# Tuning a minibinder against the adhesin DrbE-121

The target is DrbE-121, a Dr-family adhesin from Escherichia coli.

Target sequence: MKKLAIMATMSILVVASTAHATFQPSGTTGGVELTVTGECPVTVGKLIANKRQSELHDRAVLGEVSVSGVGCGTDQRVPVSAGNFYDGTNGFFMTQDGGTEKLTVDLATNGDQWKKDNGVYYRAAGGDWTGKIGIIVRGEQVNKPTGKYTMNLDGGYWAS

Starting binder, 81 residues: SLADLSPAERRRRRREARRKVLFQVMMAEARFRGDRRLARRARRAYRRGKRFTSLEEMEAFFNREHAKAGGGRYVPARSSQ

In silico complex, binder last:
């Protein structure tokens, strides 16, 4: 009696499981996204670097960010701006997350392809281009508190 | 930290950061062209732009000042959007 009922119950459960499984949406959907920009959109890549305090010597290289301008006319250029991360004279800095410390850096560029103006870097010539900006420690800073330090470099475009 | 900032303080910081970027771009353009009129407008716009409490109004103000000197309409990337 109990053994037969167990066998029959198992068969019923198998049939019920396969006959009417409920559709379970994944909770994700695909989408269509279009970004419309103006002329000469310039983008700046992201740099994530990890350094020990003892590595923060003057001229230590933290890494490079990529910069690209696509859809630029021959006289058209869009600057890369450091905004509030420019110190107002000729230096740059990163800010400590959750604190008040600053890590001073230089923005290094290769050759005569770049011009700079008070916290702004731009291509010397117009047109499409790619380049890199090196982020270099400025001064001996091996005693800076540990933690995350951040700066932003802004690209953009010209709109009508 | 970011978690410690009120919504109003985050909005103020975003406005100030954007104001600085708009100023830097307008000044760079002025110096690239050798355009002293645009440079004066940029400095004036930077001072006066502090008075806005709306990001959109502040940006519109800068774009108007830039256009008066024959400049284009610059749109910076919004890093905090």
């Amino acid at each position: 009696m109990k053994k037969l009922a167990i066998m029959a119950t198992m068969s019923i459960l198998v049939v019920a499981s396969t006959a009417h499984a409920t559709f379970q949406p994944s909770g994700t959907t695909g989408g269509v996204e279009l970004t419309v920009t103006g002329e000469c959109p310039v983008t700046v890549g992201k740099l994530i670097a990890n350094k020990r305090q003892s590595e923060l010597h003057d001229r230590a290289v933290l890494g490079e960010v990529s910069v690209s301008g696509v859809g630029c006319g021959t006289d058209q250029r869009v600057p890369v701006s450091a905004g509030n991360f420019y110190d107002g004279t000729n230096g740059f800095f990163m800010t400590q997350d959750g604190g008040t410390e600053k890590l001073t850096v230089d923005l290094a560029t290769n050759g005569d392809q770049w011009k700079k103006d008070n916290g702004v870097y731009y291509r010397a010539a117009g047109g499409d281009w790619t380049g890199k900006i090196g982020i270099i420690v400025r001064g001996e800073q091996v005693n800076k508190p540990t933690g995350k330090y951040t700066m932003n470099l802004d690209g953009g475009y010209w709109a009508s | 930290s970011l978690a410690d900032l009120s919504p109003a303080e985050r909005r103020r910081r975003r406005r100030e950061a954007r104001r600085k970027v708009l100023f830097q771009v307008m000044m760079a353009e002025a110096r690239f062209r050798g355009d002293r009129r645009l440079a004066r407008r940029a400095r004036r716009a930077y001072r006066r732009g502090k008075r806005f409490t709306s990001l959109e109004e502040m940006e519109a103000f800068f774009n108007r000042e830039h256009a008066k000197a024959g400049g284009g309409r610059y749109v910076p990337a919004r890093s905090s959007q």

The site includes the target's G155–A159 stretch, loop residues from R77 to N84, and strand residues D117, V120 and Y122. The binder meets it mainly through helix 1 and a short strand.

All structures and outcomes here reflect a computer model's view of the interface, and none is measured. Each trial alters the working design, meaning the best one so far.

## 1. S1M and K20R

Binder loop residue S1 grazes target G98, while K20, in helix 1, rests against target G83 and N84. The variant's predicted grip is about as tight as before, so the starting design stays. M1 makes no lasting contact. R20 keeps lysine's partners and adds a hydrogen bond to the target's Y86 backbone, without evident benefit.

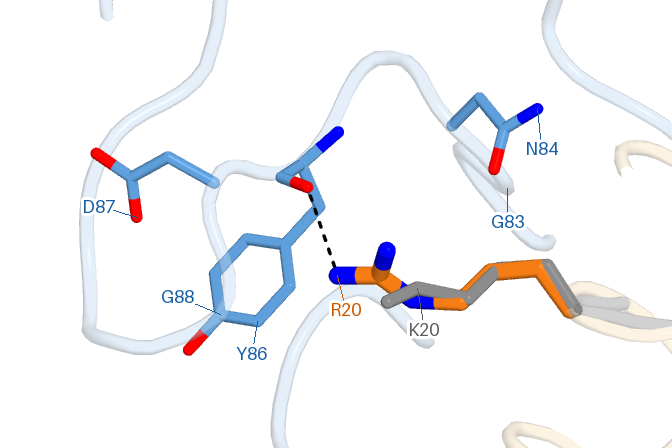
K20R near target G83, N84 and Y86, with the old side chain gray, the new one orange and target residues blue. Throughout, dashed lines are the polar contacts of just the one model drawn; the description keeps to bonds found in a majority of the models.

## 2. A28K and R73W

A28, in helix 1, sits against target D117 and V120; the binder strand's R73 pairs backbones with target A159. Predicted affinity decreases sharply, and both substitutions are dropped. The model cannot place this variant reliably. Lysine may be too long for alanine's space, though the tryptophan could also be responsible.

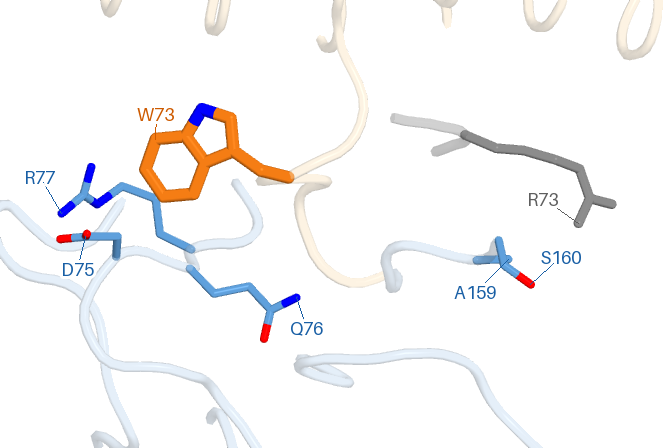
R73W, overlaid on the earlier pose, near target R77, A159 and S160.

## 3. P76F

P76, in the binder's strand, only brushes target G155 and G156. The computed affinity with P76F trails that of the working design, so proline stays. No dependable binding arrangement emerges. Because proline restricts the backbone, its value may lie in shaping the strand.

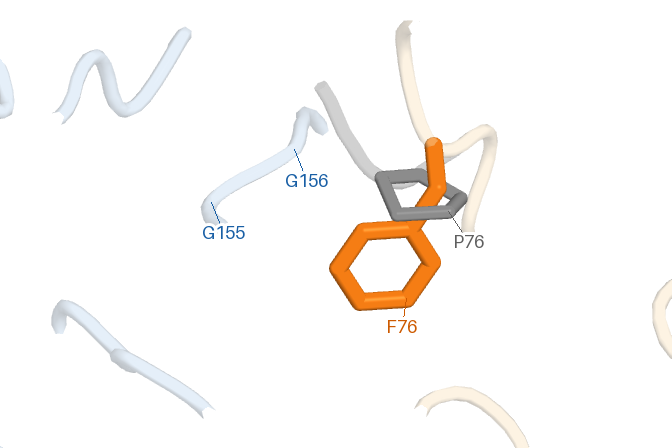
P76F beside target G155 and G156.

## 4. Q24L

Q24, in helix 1, hydrogen-bonds to target S81 and the G83 backbone, and touches V120. Q24L greatly weakens predicted binding and is discarded. The binder's position becomes uncertain. Leucine's side chain cannot form hydrogen bonds, so it probably leaves those polar partners unsatisfied.

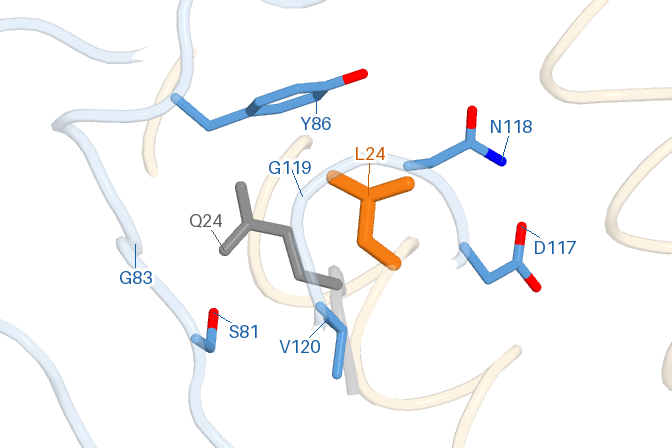
Q24L among target S81, G83 and V120.

## 5. A77I

A77, in the loop after the binder's strand, touches target G155 and shares a backbone hydrogen bond with it. Here is what A77I does: it raises predicted affinity, and it joins the working design. I77 keeps the bond and also reaches target G156 and Y157, while binder V25 gains contact with target W158. The extra packing plausibly helps in this particular sequence.

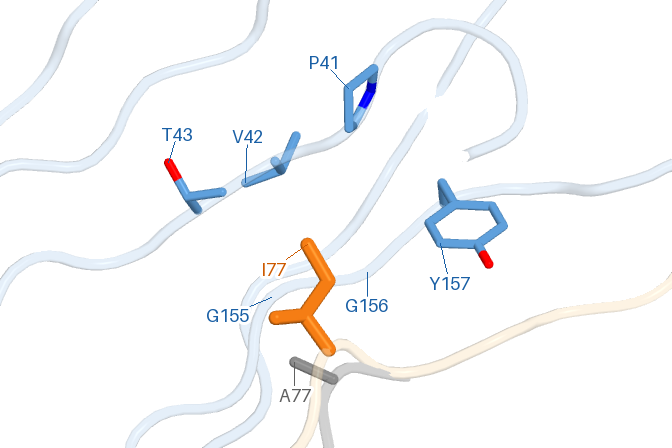
A77I near target V42, G155, G156 and Y157.

## 6. Y74E

The binder strand's Y74 lies against target P79, G156, Y157 and W158, and hydrogen-bonds to the G155 backbone. Taken alone, Y74E is expected to bind far less tightly, so tyrosine stays. The model finds no convincing fit. Glutamate probably sacrifices the ring's broad packing while bringing charge into a largely nonpolar spot.

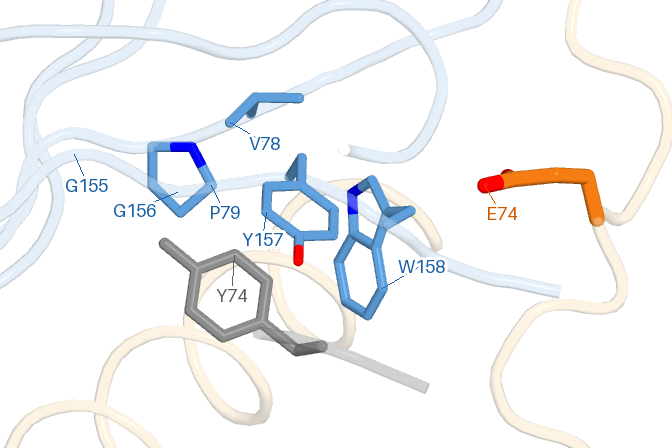
Y74E, overlaid on the earlier pose, with target P79 and G155–W158.

## 7. K20E and I77A

Binder K20 touches target G83 and N84, and binder I77 lies along target G155–Y157. The variant's modelled grip is looser, and neither substitution is kept. E20 retains lysine's partners, A77 keeps only its backbone bond, and binder V21 gains contact with target D154. Either the charge reversal or the reduced packing could explain the decline.

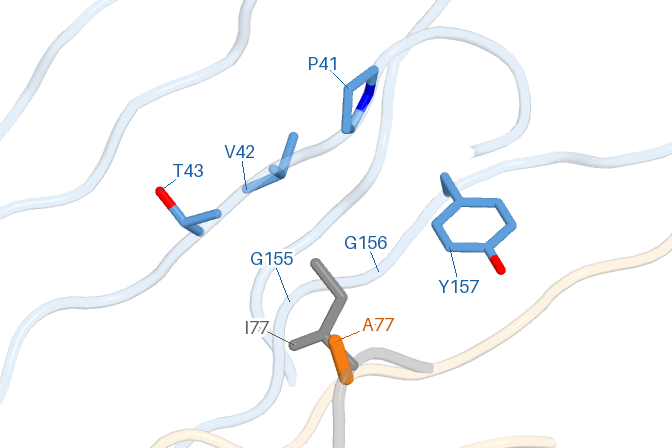
I77A beside target G155, G156 and Y157.

## 8. A17E and R31Q

In helix 1, A17 skims target N84, and R31 forms a salt bridge with target D117. Computed affinity falls steeply, leaving the working design unchanged. The new contacts cannot be trusted. Neutral glutamine cannot preserve the salt bridge, which is a plausible cost, but the added charge at binder position 17 may matter too.

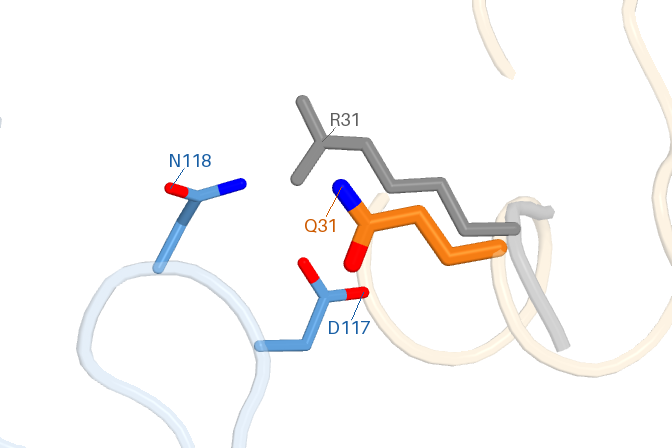
R31Q, overlaid on the earlier pose, near target D117 and N118.

## 9. A17L and A28Q

Both alanines belong to helix 1: A17 scarcely reaches target N84, while A28 fits against target D117 and V120. The pair's predicted affinity trails far behind the working design's, and both alanines stay. No clear placement results. Two larger residues at position 28 have now fared badly, suggesting crowding, although neither is tested alone.

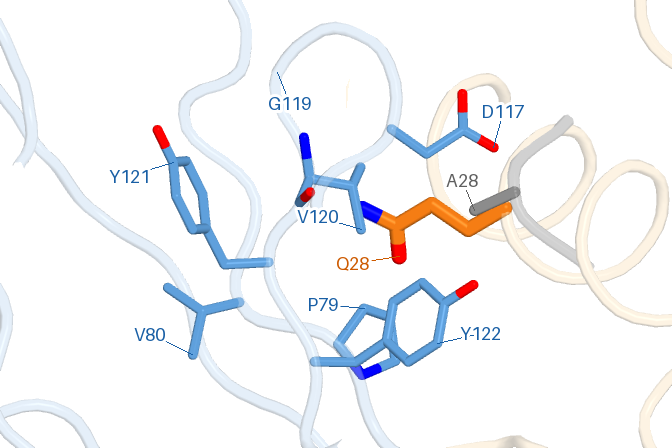
A28Q, overlaid on the earlier pose, among target D117, V120 and Y122.

## 10. V21R and F32S

Along helix 1, V21 touches target S81, and F32 leans on target R77 and Y122. Together the substitutions greatly weaken modelled binding and are dropped. The complex is too uncertain to interpret. Serine may forfeit the aromatic packing, arginine may crowd valine's place, or both.

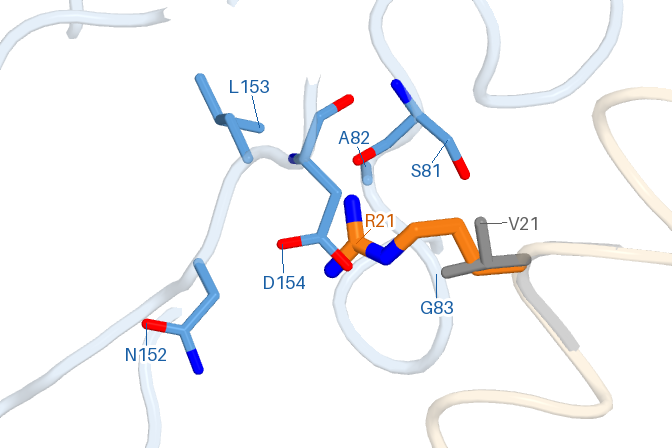
V21R, overlaid on the earlier pose, near target S81 and D154.

## 11. E29K

E29, in helix 1, makes only glancing contact with target W158. In the model, this charge reversal lowers affinity a great deal, so glutamate stays. No reliable arrangement appears, and the faint original contact does not explain the loss. One possibility is repulsion between lysine and the target's R77.

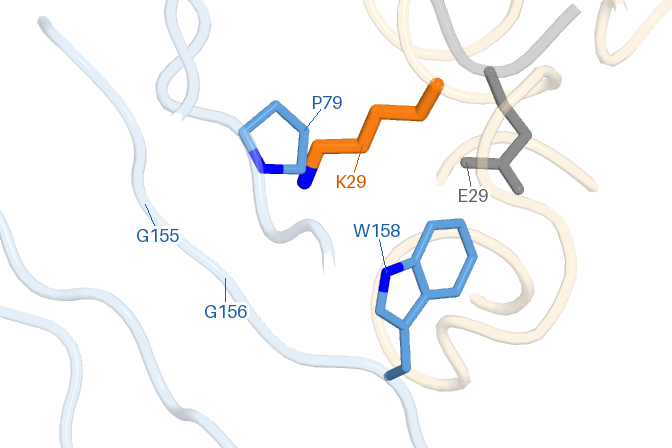
E29K, overlaid on the earlier pose, near target P79 and W158.

## 12. Q24W and Y74V

Binder Q24 hydrogen-bonds to target S81 and G83, while binder Y74 nestles against target P79 and G155–W158. This variant is expected to bind much less tightly and is set aside. Its placement is unresolved. Tryptophan removes glutamine's amide and valine removes tyrosine's ring; given trials 4 and 6, either could be costly.

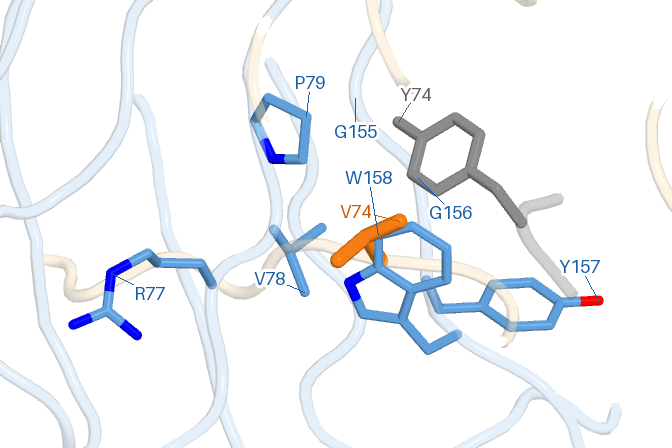
Y74V, overlaid on the earlier pose, with target P79 and G155–W158.

## 13. S1N and H66L

Binder S1 lightly brushes target G98, and H66, in helix 3, rests on target W158. The predicted grip is much tighter, and both substitutions enter the working design. N1 has no stable contact, while L66 still meets W158. Binder E29 gains a salt bridge with target R77, binder V21 reaches target D154, and binder Q24 loses contact with target V120.

Nonpolar leucine may suit the tryptophan ring better than histidine does. That seems likelier than an effect of N1, but the pair is not separated.

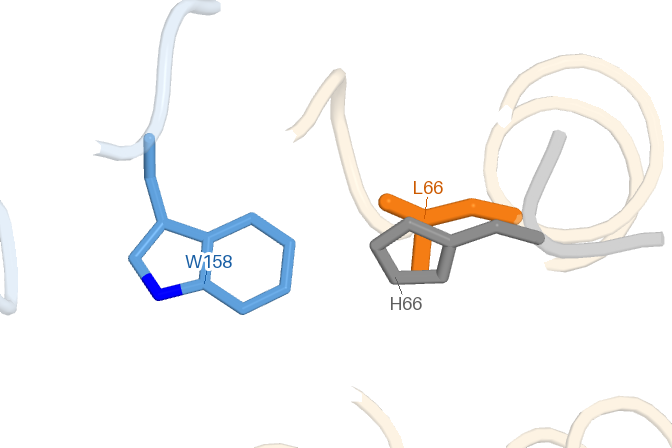
H66L beside target W158.

## 14. L38I and I77A

L38, in helix 2, has no persistent target contact. Binder I77 touches target V42, G155 and G156, with a backbone bond to G155. Predicted affinity increases, and both substitutions are carried forward. I38 likewise lacks a regular partner, and A77 keeps all but the G156 contact. Binder E29 adds a hydrogen bond to target W158, and binder F32 reaches target K115.

The contacts at the substituted positions do not explain the gain; perhaps I38 adjusts how the helices sit. Whatever isoleucine offers at position 77 in trial 5 appears dispensable here.

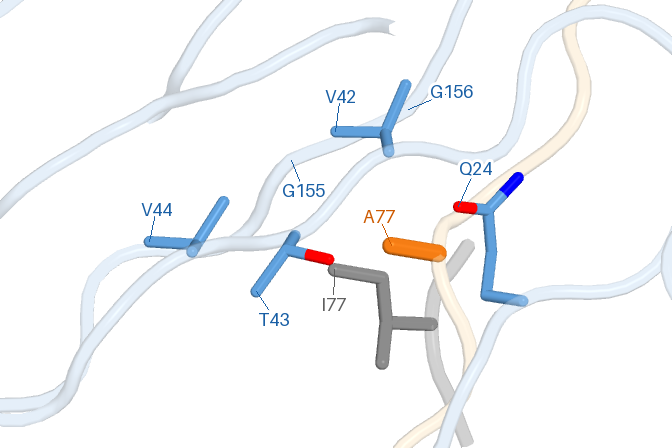
I77A near target V42, G155 and G156.

## 15. L66Q and Y74F

Binder L66 lies against target W158. Binder Y74 contacts target P79 and G156–W158, and hydrogen-bonds to the G155 and G156 backbones. The pair's computed affinity falls far short of the working design's, so neither is kept. The model settles on no trustworthy complex. Phenylalanine lacks tyrosine's hydroxyl, and glutamine makes a nonpolar contact polar; either might be responsible.

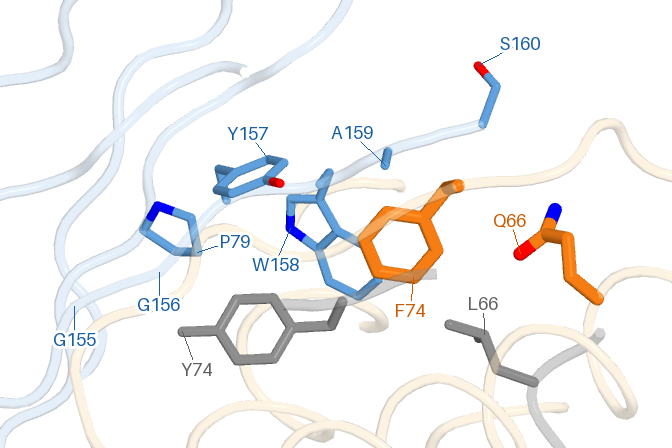
Y74F and L66Q, overlaid on the earlier pose, near target P79, G155, G156 and W158.

## 16. N1S and L66Q

Binder N1 at most grazes target G98, while binder L66 sits on target W158. The substitutions severely weaken predicted binding and are discarded. No contacts can be assigned with confidence. Since position 1 hardly engages the target, L66Q is the likelier cause.

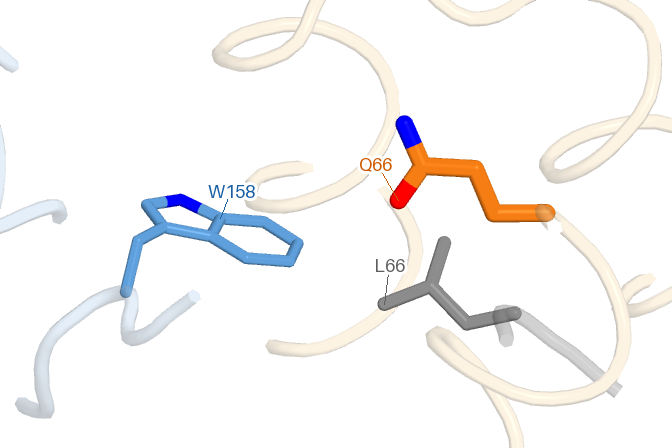
L66Q, overlaid on the earlier pose, beside target W158.

## 17. K20Q and L66Q

Binder K20 now touches only target G83, and binder L66 contacts target W158. Here the pair lowers expected affinity drastically, and the working design stands. The binding geometry is again uncertain. L66Q is never tested alone, but its presence in three large losses suggests that W158 favors a nonpolar neighbor.

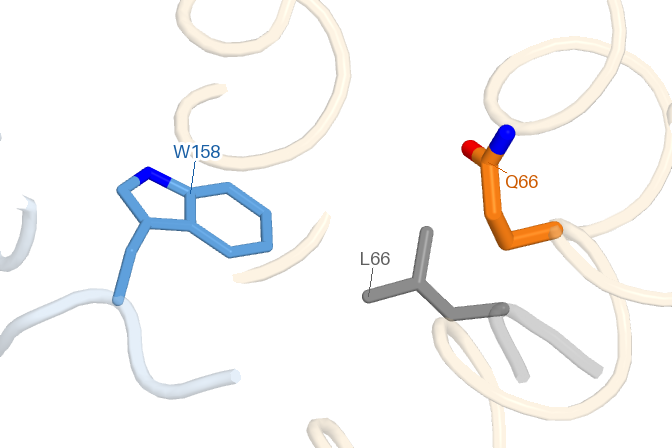
L66Q and target W158, with the variant overlaid on the earlier pose.

## The final design

The best design comes from trial 14 and is predicted to bind far better than the start, with a confidently modelled interface. It carries S1N, L38I and H66L; position 77 has returned to alanine.

Final sequence: NLADLSPAERRRRRREARRKVLFQVMMAEARFRGDRRIARRARRAYRRGKRFTSLEEMEAFFNRELAKAGGGRYVPARSSQ

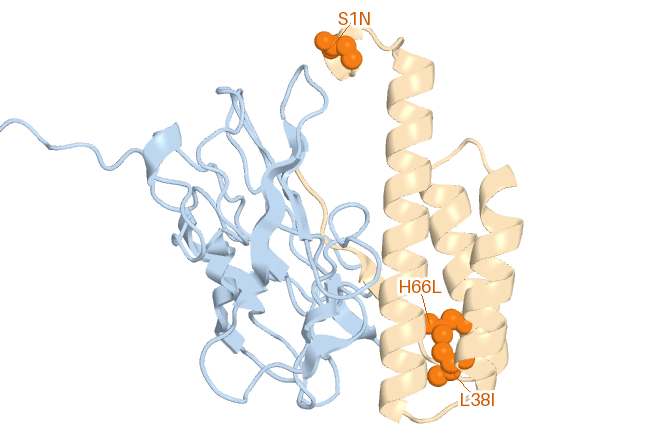
The final complex, with the target pale blue, the binder pale orange and side chains that differ from the start as orange spheres.

## What this target wants

The predictions favor a binder whose residues 73, 75 and 77 pair backbones with target A159, Y157 and G155. Around target W158, they favor tyrosine at binder position 74, for packing and hydrogen bonding, and probably nonpolar leucine at 66.

On helix 1, they favor hydrogen-bonding glutamine at 24 and acidic glutamate at 29, opposite target R77. Paired substitutions suggest, less firmly, a small residue at 28, arginine at 31 for target D117, and an aromatic ring at 32.

The predictions argue against leucine at binder position 24, positive charge at 29, glutamate at 74 and phenylalanine in place of P76, and probably against bulk at 28 or glutamine at 66. Position 77 accepts alanine or isoleucine, depending on the rest of the design.